# Reshaping a nanobody against a Rikenellaceae sigma factor

The target, a Sigma-70 family RNA polymerase sigma factor from Rikenellaceae: MQVSFLWERFKKGDAAAFETLYNNHIDELLRYGSRFTRDTTLIEDCIHDLFVRLYERRDSLNSPNSLKAYLLTSLRREILLNIKRQNVPQKDISQSEFILDIDIEQAIIRSELKQEQLEQVQQVIDSLSDRQREVIFLSFYNGLSNDEISQILGINNQSVRNLLSQGLKRMRSETQLPSLLLITTLSKFI

The starting binder, a nanobody: QVQLVETGGGLVQPGGSLKLSCAASGSTFRILAMGWYRQAPGKQRELVATMLQDFPDSSEDSVKGRFTISRDNAKNTVYLQMNSLKPEDTAVYYCNAVFAGLPAEEYWGQGTQVTVSS

Modelled complex:
């Protein structure tokens, strides 16, 4: 992996480089965090802590193969740890920990799918495992490679491919929609 | 600026063959999927074939045994080989691509006319 000029400036403590790294990734990090919780303050605090830690440890960091995957991995860990601290034993816990919802109103306006078809797709999404929903999000919304997803989730590449394939197969069989329409809907409206 | 350029349409006799090409350019984002749609006069646009970038065993053709989709990843190009063409295959054929992004974006080519006529 080639080291970028921006990364080298960041390691030397260049404040403008650090700000640029932050600005380049903040929207993606906020979007990913929102799949775990609606608590925007929690998400923002986790992102802040992540970048503070990145800056403090900049001298000891090797250039990551994928900075994007490194940041998402770090955010995922921080959010999950903070959610666990909020889930005391006497509180009920949501059955689903990864949110993947279609914006049905926008999809009706902008796609060839009818409301009934979109509702069927959402129902199948809701029946998938949390891990399958997360792999679908990371692959189609974020466009990450299977290796990057493997790094983020801490599972091997073949397991990522299996989860995604199984999720897509289930959606096709239960909705009877072609893969391109499913991928288009997921990529544009989640 | 993303562009999808279709080529390979034209006039062909029934039973003939054509190979359509769609080249994608203008983006550094990864392509998630490419596909072919067609729209005959007076009909709704319909999906003909899909090529999934990372899941080739999940790719689909909608016209049994006659149309085959293939790809050249190095050129960001997908092809539609159309065999045993029938007058009912007459349509404008559109390339579609879904690019990764936040959110991902869908793009369409301008279309290429395929006419099957004696």
């Amino acid at each position: 992996m080639q080291v970028s000029f921006l990364w080298e400036r960041f390691k030397k403590g260049d404040a403008a480089a650090f700000e640029t790294l932050y600005n380049n990734h903040i929207d993606e990090l906020l979007r990913y965090g929102s799949r775990f919780t609606r608590d925007t303050t929690l998400i923002e605090d986790c992102i802040h802590d992540l970048f503070v830690r990145l800056y403090e440890r900049r001298d000891s960091l090797n250039s990551p193969n994928s900075l994007k995957a490194y940041l998402l991995t770090s955010l995922r860990r921080e959010i999950l740890l903070n959610i666990k601290r909020q889930n005391v034993p006497q509180k009920d816990i949501s059955q689903s920990e990864f949110i993947l919802d279609i914006d049905i109103e926008q999809a009706i306006i902008r796609s060839e799918l009818k409301q009934e078809q979109l509702e069927q797709v959402q129902q199948v999404i809701d029946s998938l495992s949390d891990r399958q929903r997360e792999v679908i999000f990371l692959s189609f919304y974020n466009g990450l490679s299977n290796d990057e997803i493997s790094q983020i989730l801490g599972i091997n590449n073949q397991s990522v491919r299996n989860l995604l394939s199984q999720g897509l197969k289930r959606m096709r069989s239960e909705t009877q929609l072609p893969s391109l329409l499913l991928i288009t809907t997921l990529s544009k409206f989640i | 600026q993303v562009q999808l350029v279709e080529t390979g349409g034209g006039l062909v006799q029934p039973g003939g063959s054509l190979k359509l090409s769609c080249a994608a350019s203008g983006s550094t984002f990864r392509i998630l999927a490419m596909g072919w749609y067609r729209q005959a006069p007076g009909k709704q646009r319909e999906l003909v074939a899909t090529m999934l970038q990372d899941f080739p065993d999940s790719s689909e053709d909608s016209v049994k045994g006659r149309f085959t989709i293939s790809r050249d990843n190095a050129k960001n190009t997908v092809y539609l080989q159309m065999n045993s063409l029938k007058p009912e295959d007459t349509a404008v054929y559109y390339c579609n691509a879904v690019f990764a992004g936040l959110p991902a974006e869908e793009y369409w080519g301008q279309g290429t006319q395929v006419t099957v006529s004696s």

The site was mostly helical. It offered the target's hydrophobic Phe140, Leu164, Leu180 and Ile183, a loop around Gly143, and charged residues including Glu28, Arg172 and Lys188. Numbering runs sequentially along each chain, without an antibody scheme.

All structures and changes in binding came from computation, not measurement. Each mutant carried edits to the binder and was compared with the parent sequence, the best design up to that point.

## CDR3 position 102 and the neighbouring loops

The predicted verdict on Gln53Glu+Leu102Pro was essentially unchanged binding. Neither residue at position 53 touched the target steadily. Leu102 had rested against target Glu28 and Tyr141, while the compact proline kept only Tyr141. Binder Ala104 lost a hydrogen bond to target Ser187, perhaps offset by a new one from binder Asp54 to target Asn146. Neither edit was kept.

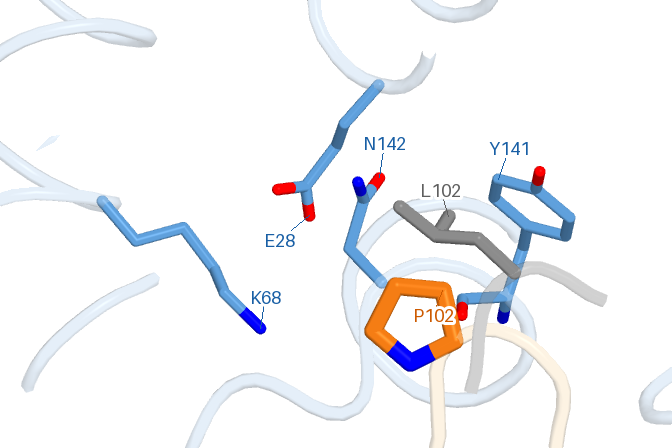
Leu102Pro beside target Glu28 and Tyr141, with the old side chain gray, the new one orange and target residues blue. Each close-up shows one of several predicted models, with close polar atoms joined by dashes; some don't hold up in repeat predictions, and the text doesn't count them.

Here Arg30Asn+Leu52Lys+Glu106Arg sharply lowered predicted binding. No reliable pose emerged, so only the old contacts offered clues. Arg30 had hydrogen-bonded to the backbone of target Gly143 and Leu144, Leu52 had touched target Ser179 and Ile183, and Glu106 had formed a salt bridge with target Lys188. Charging a hydrophobic contact and reversing a paired charge were both plausible costs.

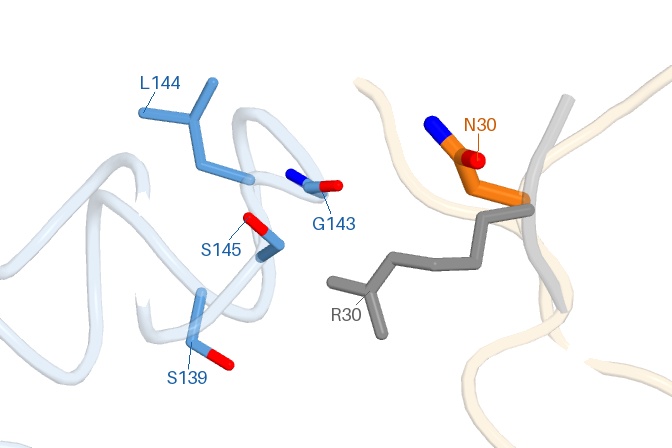
Arg30Asn, laid onto the parent's pose, near target Gly143 and Leu144.

Within the binding region, Thr50Lys+Leu102Asp+Glu106Gln was predicted to disfavor binding. This mutant could not be placed with confidence either. In the parent's arrangement, it would have set a charge against target Leu180, brought an acid near target Glu28 and neutralized the partner of target Lys188.

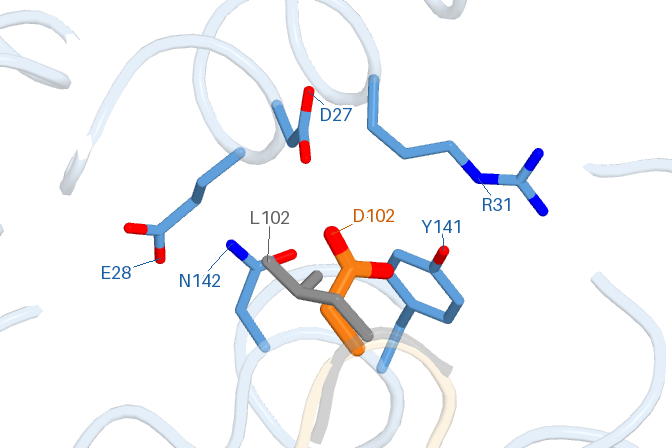
Leu102Asp, laid onto the parent's pose, near target Asp27, Glu28 and Tyr141.

For Thr28Ser+Gln53Glu+Leu102Pro, the computed verdict was about the same binding, and the parent sequence stayed. Binder positions 28 and 53 made no lasting contact. Proline this time retained target Glu28 instead of Tyr141, suggesting that the full reach of leucine was dispensable.

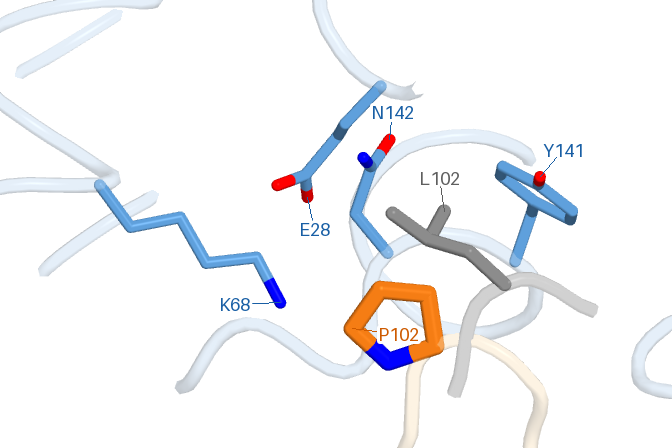
Leu102Pro among target Glu28, Lys68, Tyr141 and Asn142.

## CDR2 and the facing helices

Here Phe55Leu+Leu102Pro raised predicted binding, and this mutant became the parent sequence. Phe55 had lain against target Phe140 and Leu164, whereas the smaller leucine met Leu164 and Ser165. Pro102 touched target Tyr141. The earlier neutral mutants containing proline pointed toward a better fit at position 55, although Phe55Leu was never tested alone.

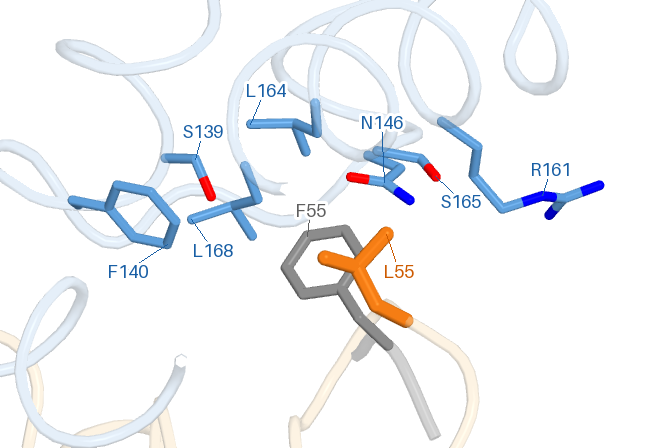
Phe55Leu near target Phe140, Leu164 and Ser165.

Ser58Glu, within CDR2, favored binding in the model and was carried forward. Serine had only grazed target Arg172. The longer, negatively charged glutamate formed a salt bridge with it and a hydrogen bond with target Ser179. Binder Glu60 gave up its bonds to those same residues, so position 58 was probably the better place from which to reach them.

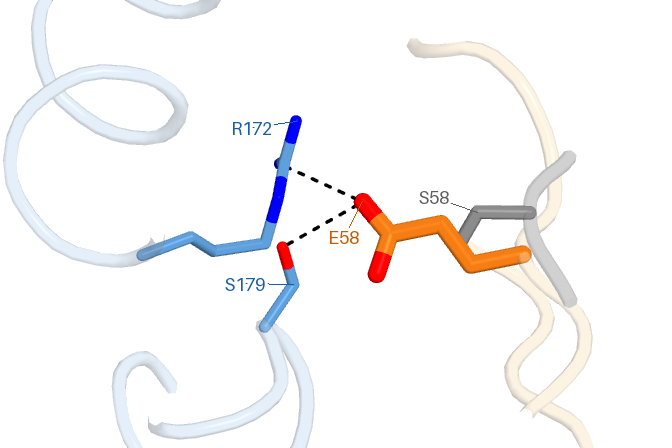
Ser58Glu with target Arg172 and Ser179.

The predicted verdict on Asp54Tyr+Phe99Tyr+Ala104Gly was improved binding, and all three edits entered the parent sequence. Asp54 had simply touched target Asn146. Tyrosine hydrogen-bonded to it and also reached target Leu164 and Leu168, a mixed surface suited to a ring with a polar tip. Tyr99, unlike Phe99, made a backbone hydrogen bond to target Ser187, and Gly104 replaced alanine's packing there with a bond between backbones. The credit could not be divided among the edits.

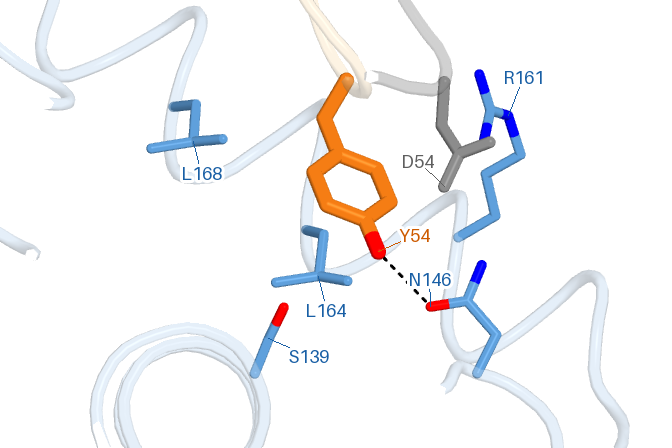
Asp54Tyr, with the old binder laid onto the new pose, near target Asn146, Leu164 and Leu168.

## CDR3 along target Phe140 and the helix bearing Lys188

Here Val98Thr+Glu106Thr lowered predicted binding. Val98 had covered target Ile183 and Thr184, but the similarly shaped, more polar threonine kept only Thr184. Thr106, short and uncharged, lost the salt bridge to target Lys188. Either loss could have been responsible.

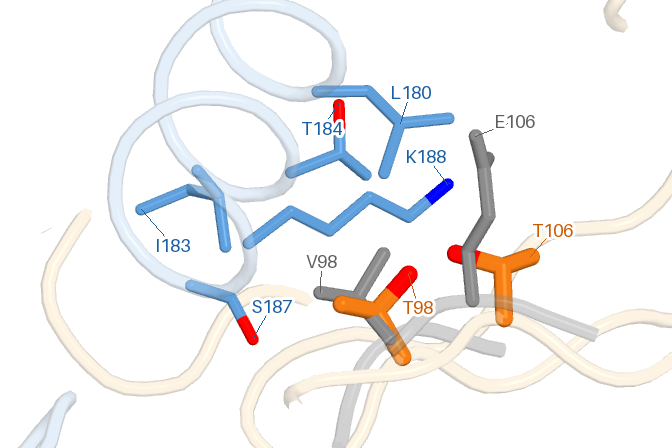
Val98Thr+Glu106Thr beside target Ile183, Thr184 and Lys188.

Within CDR3, Ala100Tyr strongly disfavored modelled binding. Alanine's methyl group had sat on target Phe140, while tyrosine lay against target Ser139 and Gly143. Binder Arg30 shifted from target Leu144 to Gly143, and binder Val98 lost target Ile183. The ring apparently did not fit without disturbing its neighbours.

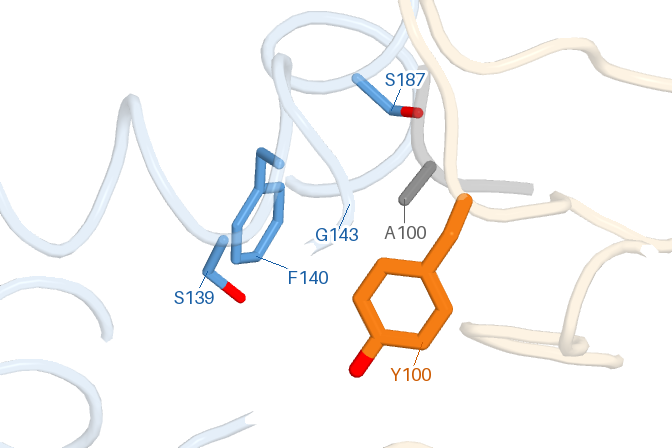
Ala100Tyr near target Ser139, Phe140 and Gly143.

The computed verdict on Asn96Phe+Gly104Glu+Glu106Leu was greatly reduced binding. Phe96 gained packing against target Leu180, which asparagine had hardly reached. However, Glu104 lost the backbone bond to target Ser187, and Leu106 could not pair with target Lys188. The added hydrophobic contact seemed a poor exchange for these polar ones.

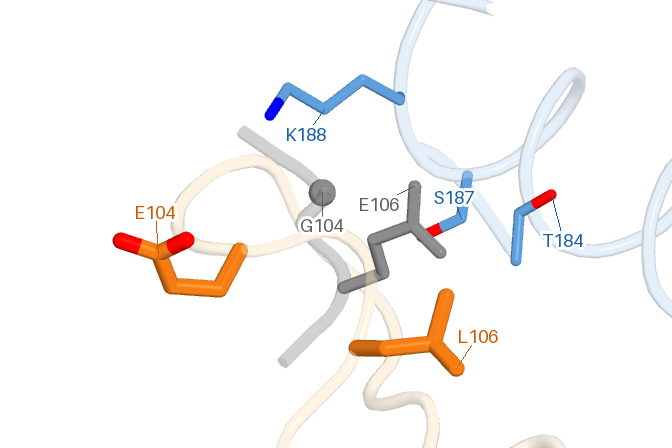
Gly104Glu+Glu106Leu beside target Thr184, Ser187 and Lys188.

## CDR1 and CDR2 with their surroundings

Here Gln53Glu+Leu55Phe+Glu58Ser lowered predicted binding. Phe55 kept leucine's contacts, by then target Leu168 and Lys169, and added Arg172, Ser179 and Ile183. Yet Glu53 lacked the backbone hydrogen bond that Gln53 had come to make with target Arg161, and Ser58 lost the bonds to target Arg172 and Ser179. Undoing the earlier gain at position 58 was a likely cost.

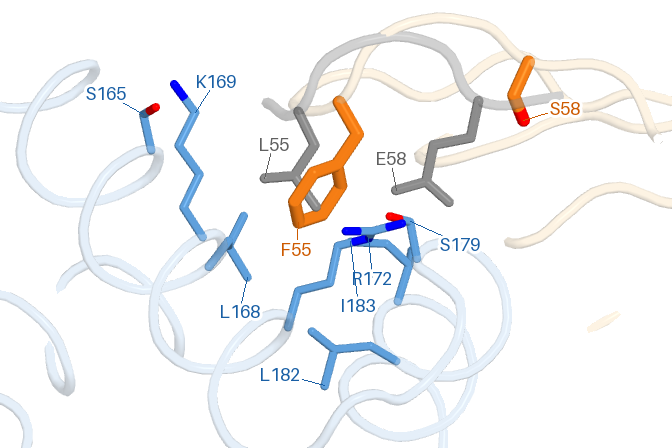
Leu55Phe+Glu58Ser near target Leu168, Lys169, Arg172 and Ser179.

Thr28Ser, within CDR1, had a roughly neutral influence on predicted binding and was not kept. Neither side chain engaged the target steadily, so removing a methyl group presumably mattered little.

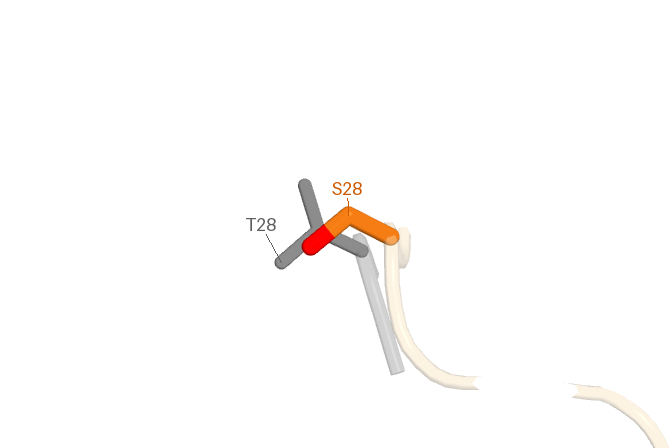
Thr28Ser, with no target residue near enough to draw.

The modelled verdict on Gly35Asp+Tyr54Leu+Glu58Gly was much weaker binding, with no dependable pose. The edits removed the tyrosine bonded to target Asn146 and the glutamate paired with target Arg172. Gly35 had also lain just within reach of target Leu180, probably an unwelcoming place for an acid.

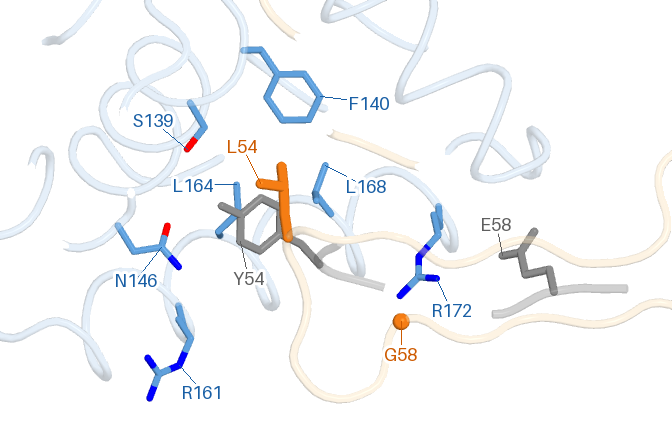
Tyr54Leu+Glu58Gly with target Asn146, Leu164, Leu168 and Arg172.

## CDR2 and CDR3 across the site

Here Leu55Ile+Gly101Ile steeply lowered predicted binding and left the pose uncertain. Gly101 had made a backbone-to-backbone hydrogen bond with target Phe140, a close approach that a bulky residue might prevent. Isoleucine also branches nearer the backbone than leucine, which may have spoiled the fit of position 55 against target Leu168 and Lys169.

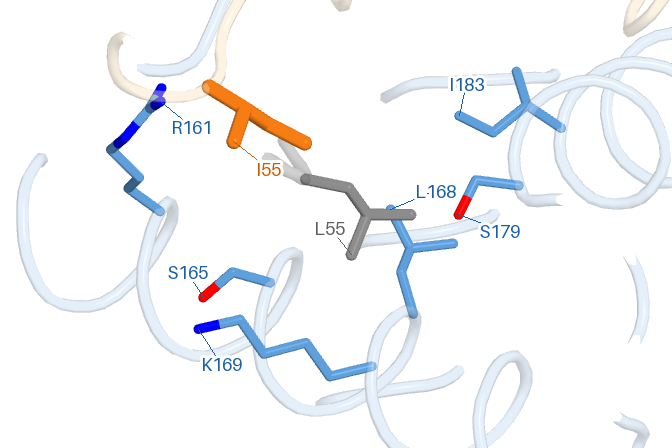
Leu55Ile, laid onto the parent's pose, near target Leu168 and Lys169.

Within the binding region, Val98Leu+Gly104Lys was predicted to disfavor binding heavily. Leu98 kept target Ile183 and Thr184 and added Ser187. In place of glycine's backbone bond, Lys104 hydrogen-bonded to the backbone of target Phe140 and Ser187. These new contacts did not explain the drop. Crowding was one possibility, since binder Arg30, Leu32 and Tyr99 all lost interactions.

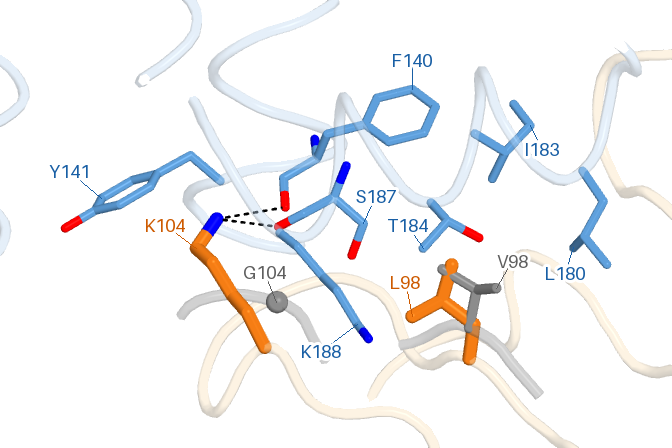
Val98Leu+Gly104Lys among target Phe140, Ile183, Thr184 and Ser187.

For Leu55Phe+Glu58Leu+Ala100Tyr, the predicted verdict was far weaker binding. Phe55 moved to target Leu164, Leu58 traded the bonds with target Arg172 and Ser179 for contact with Ser165, and Tyr100 left target Phe140 for Asn142 and Gly143. Binder Glu60 regained its salt bridge, but binder Tyr54 lost its hydrogen bond. Ala100Tyr had been very costly alone and probably contributed again.

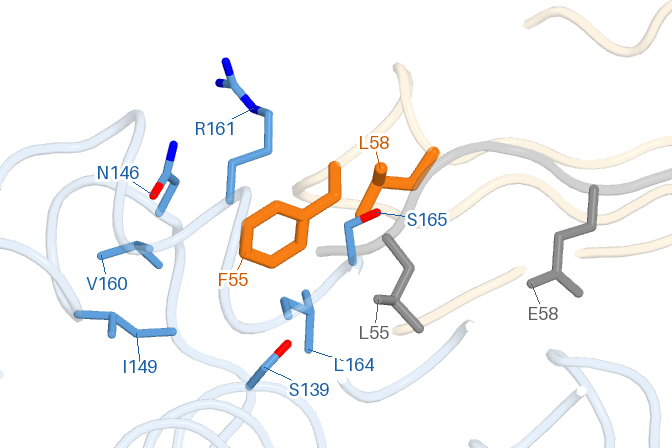
Leu55Phe+Glu58Leu, with the old binder laid onto the new pose, near target Leu164 and Ser165.

Here Glu58His+Glu106Thr lowered computed binding. His58 made no stable contact, and Thr106 kept only target Thr184. The salt bridges to target Arg172 and Lys188 were both gone, consistent with those basic residues preferring acidic partners.

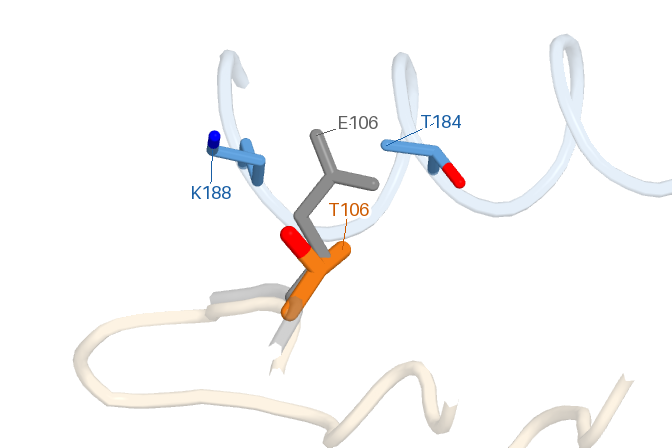
Glu106Thr beside target Thr184 and Lys188.

## The interface as a whole

The best design carried Asp54Tyr+Phe55Leu+Ser58Glu+Phe99Tyr+Leu102Pro+Ala104Gly. It was predicted to bind far better than the starting nanobody, and its interface was modelled with confidence.

Its sequence: QVQLVETGGGLVQPGGSLKLSCAASGSTFRILAMGWYRQAPGKQRELVATMLQYLPDESEDSVKGRFTISRDNAKNTVYLQMNSLKPEDTAVYYCNAVYAGPPGEEYWGQGTQVTVSS

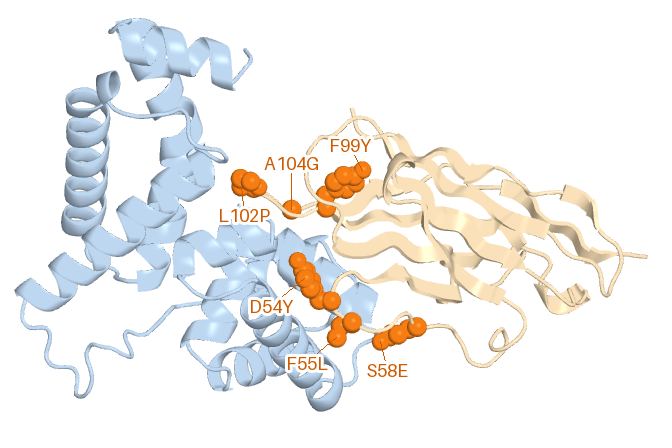
The whole final complex, with the target pale blue, the binder pale orange and side chains that differ from the start as orange spheres.

The predictions favored a hydrophobic centre supported by well-placed acids. Binder Leu32, Tyr37, Leu47, Thr50 and Val98 together covered target Phe140, Leu180 and Ile183. Binder Glu58 paired with target Arg172, the only gain traced to a single edit. Binder Glu106 paired with target Lys188, and every mutant replacing it fared worse, though always alongside other edits.

In CDR2, the predictions also favored tyrosine at 54 and leucine at 55 against the helix bearing target Leu168. In CDR3, they favored small residues at 100, 101 and 104, where the loop lay close to target Phe140 and Ser187. Serine at 28 and proline at 102 were tolerated.

The changes to avoid, by these predictions, were bulk at those small CDR3 positions, loss of either acid and, less certainly, charges facing the hydrophobic centre. A larger side chain that touched more of the target was no guarantee of better predicted binding.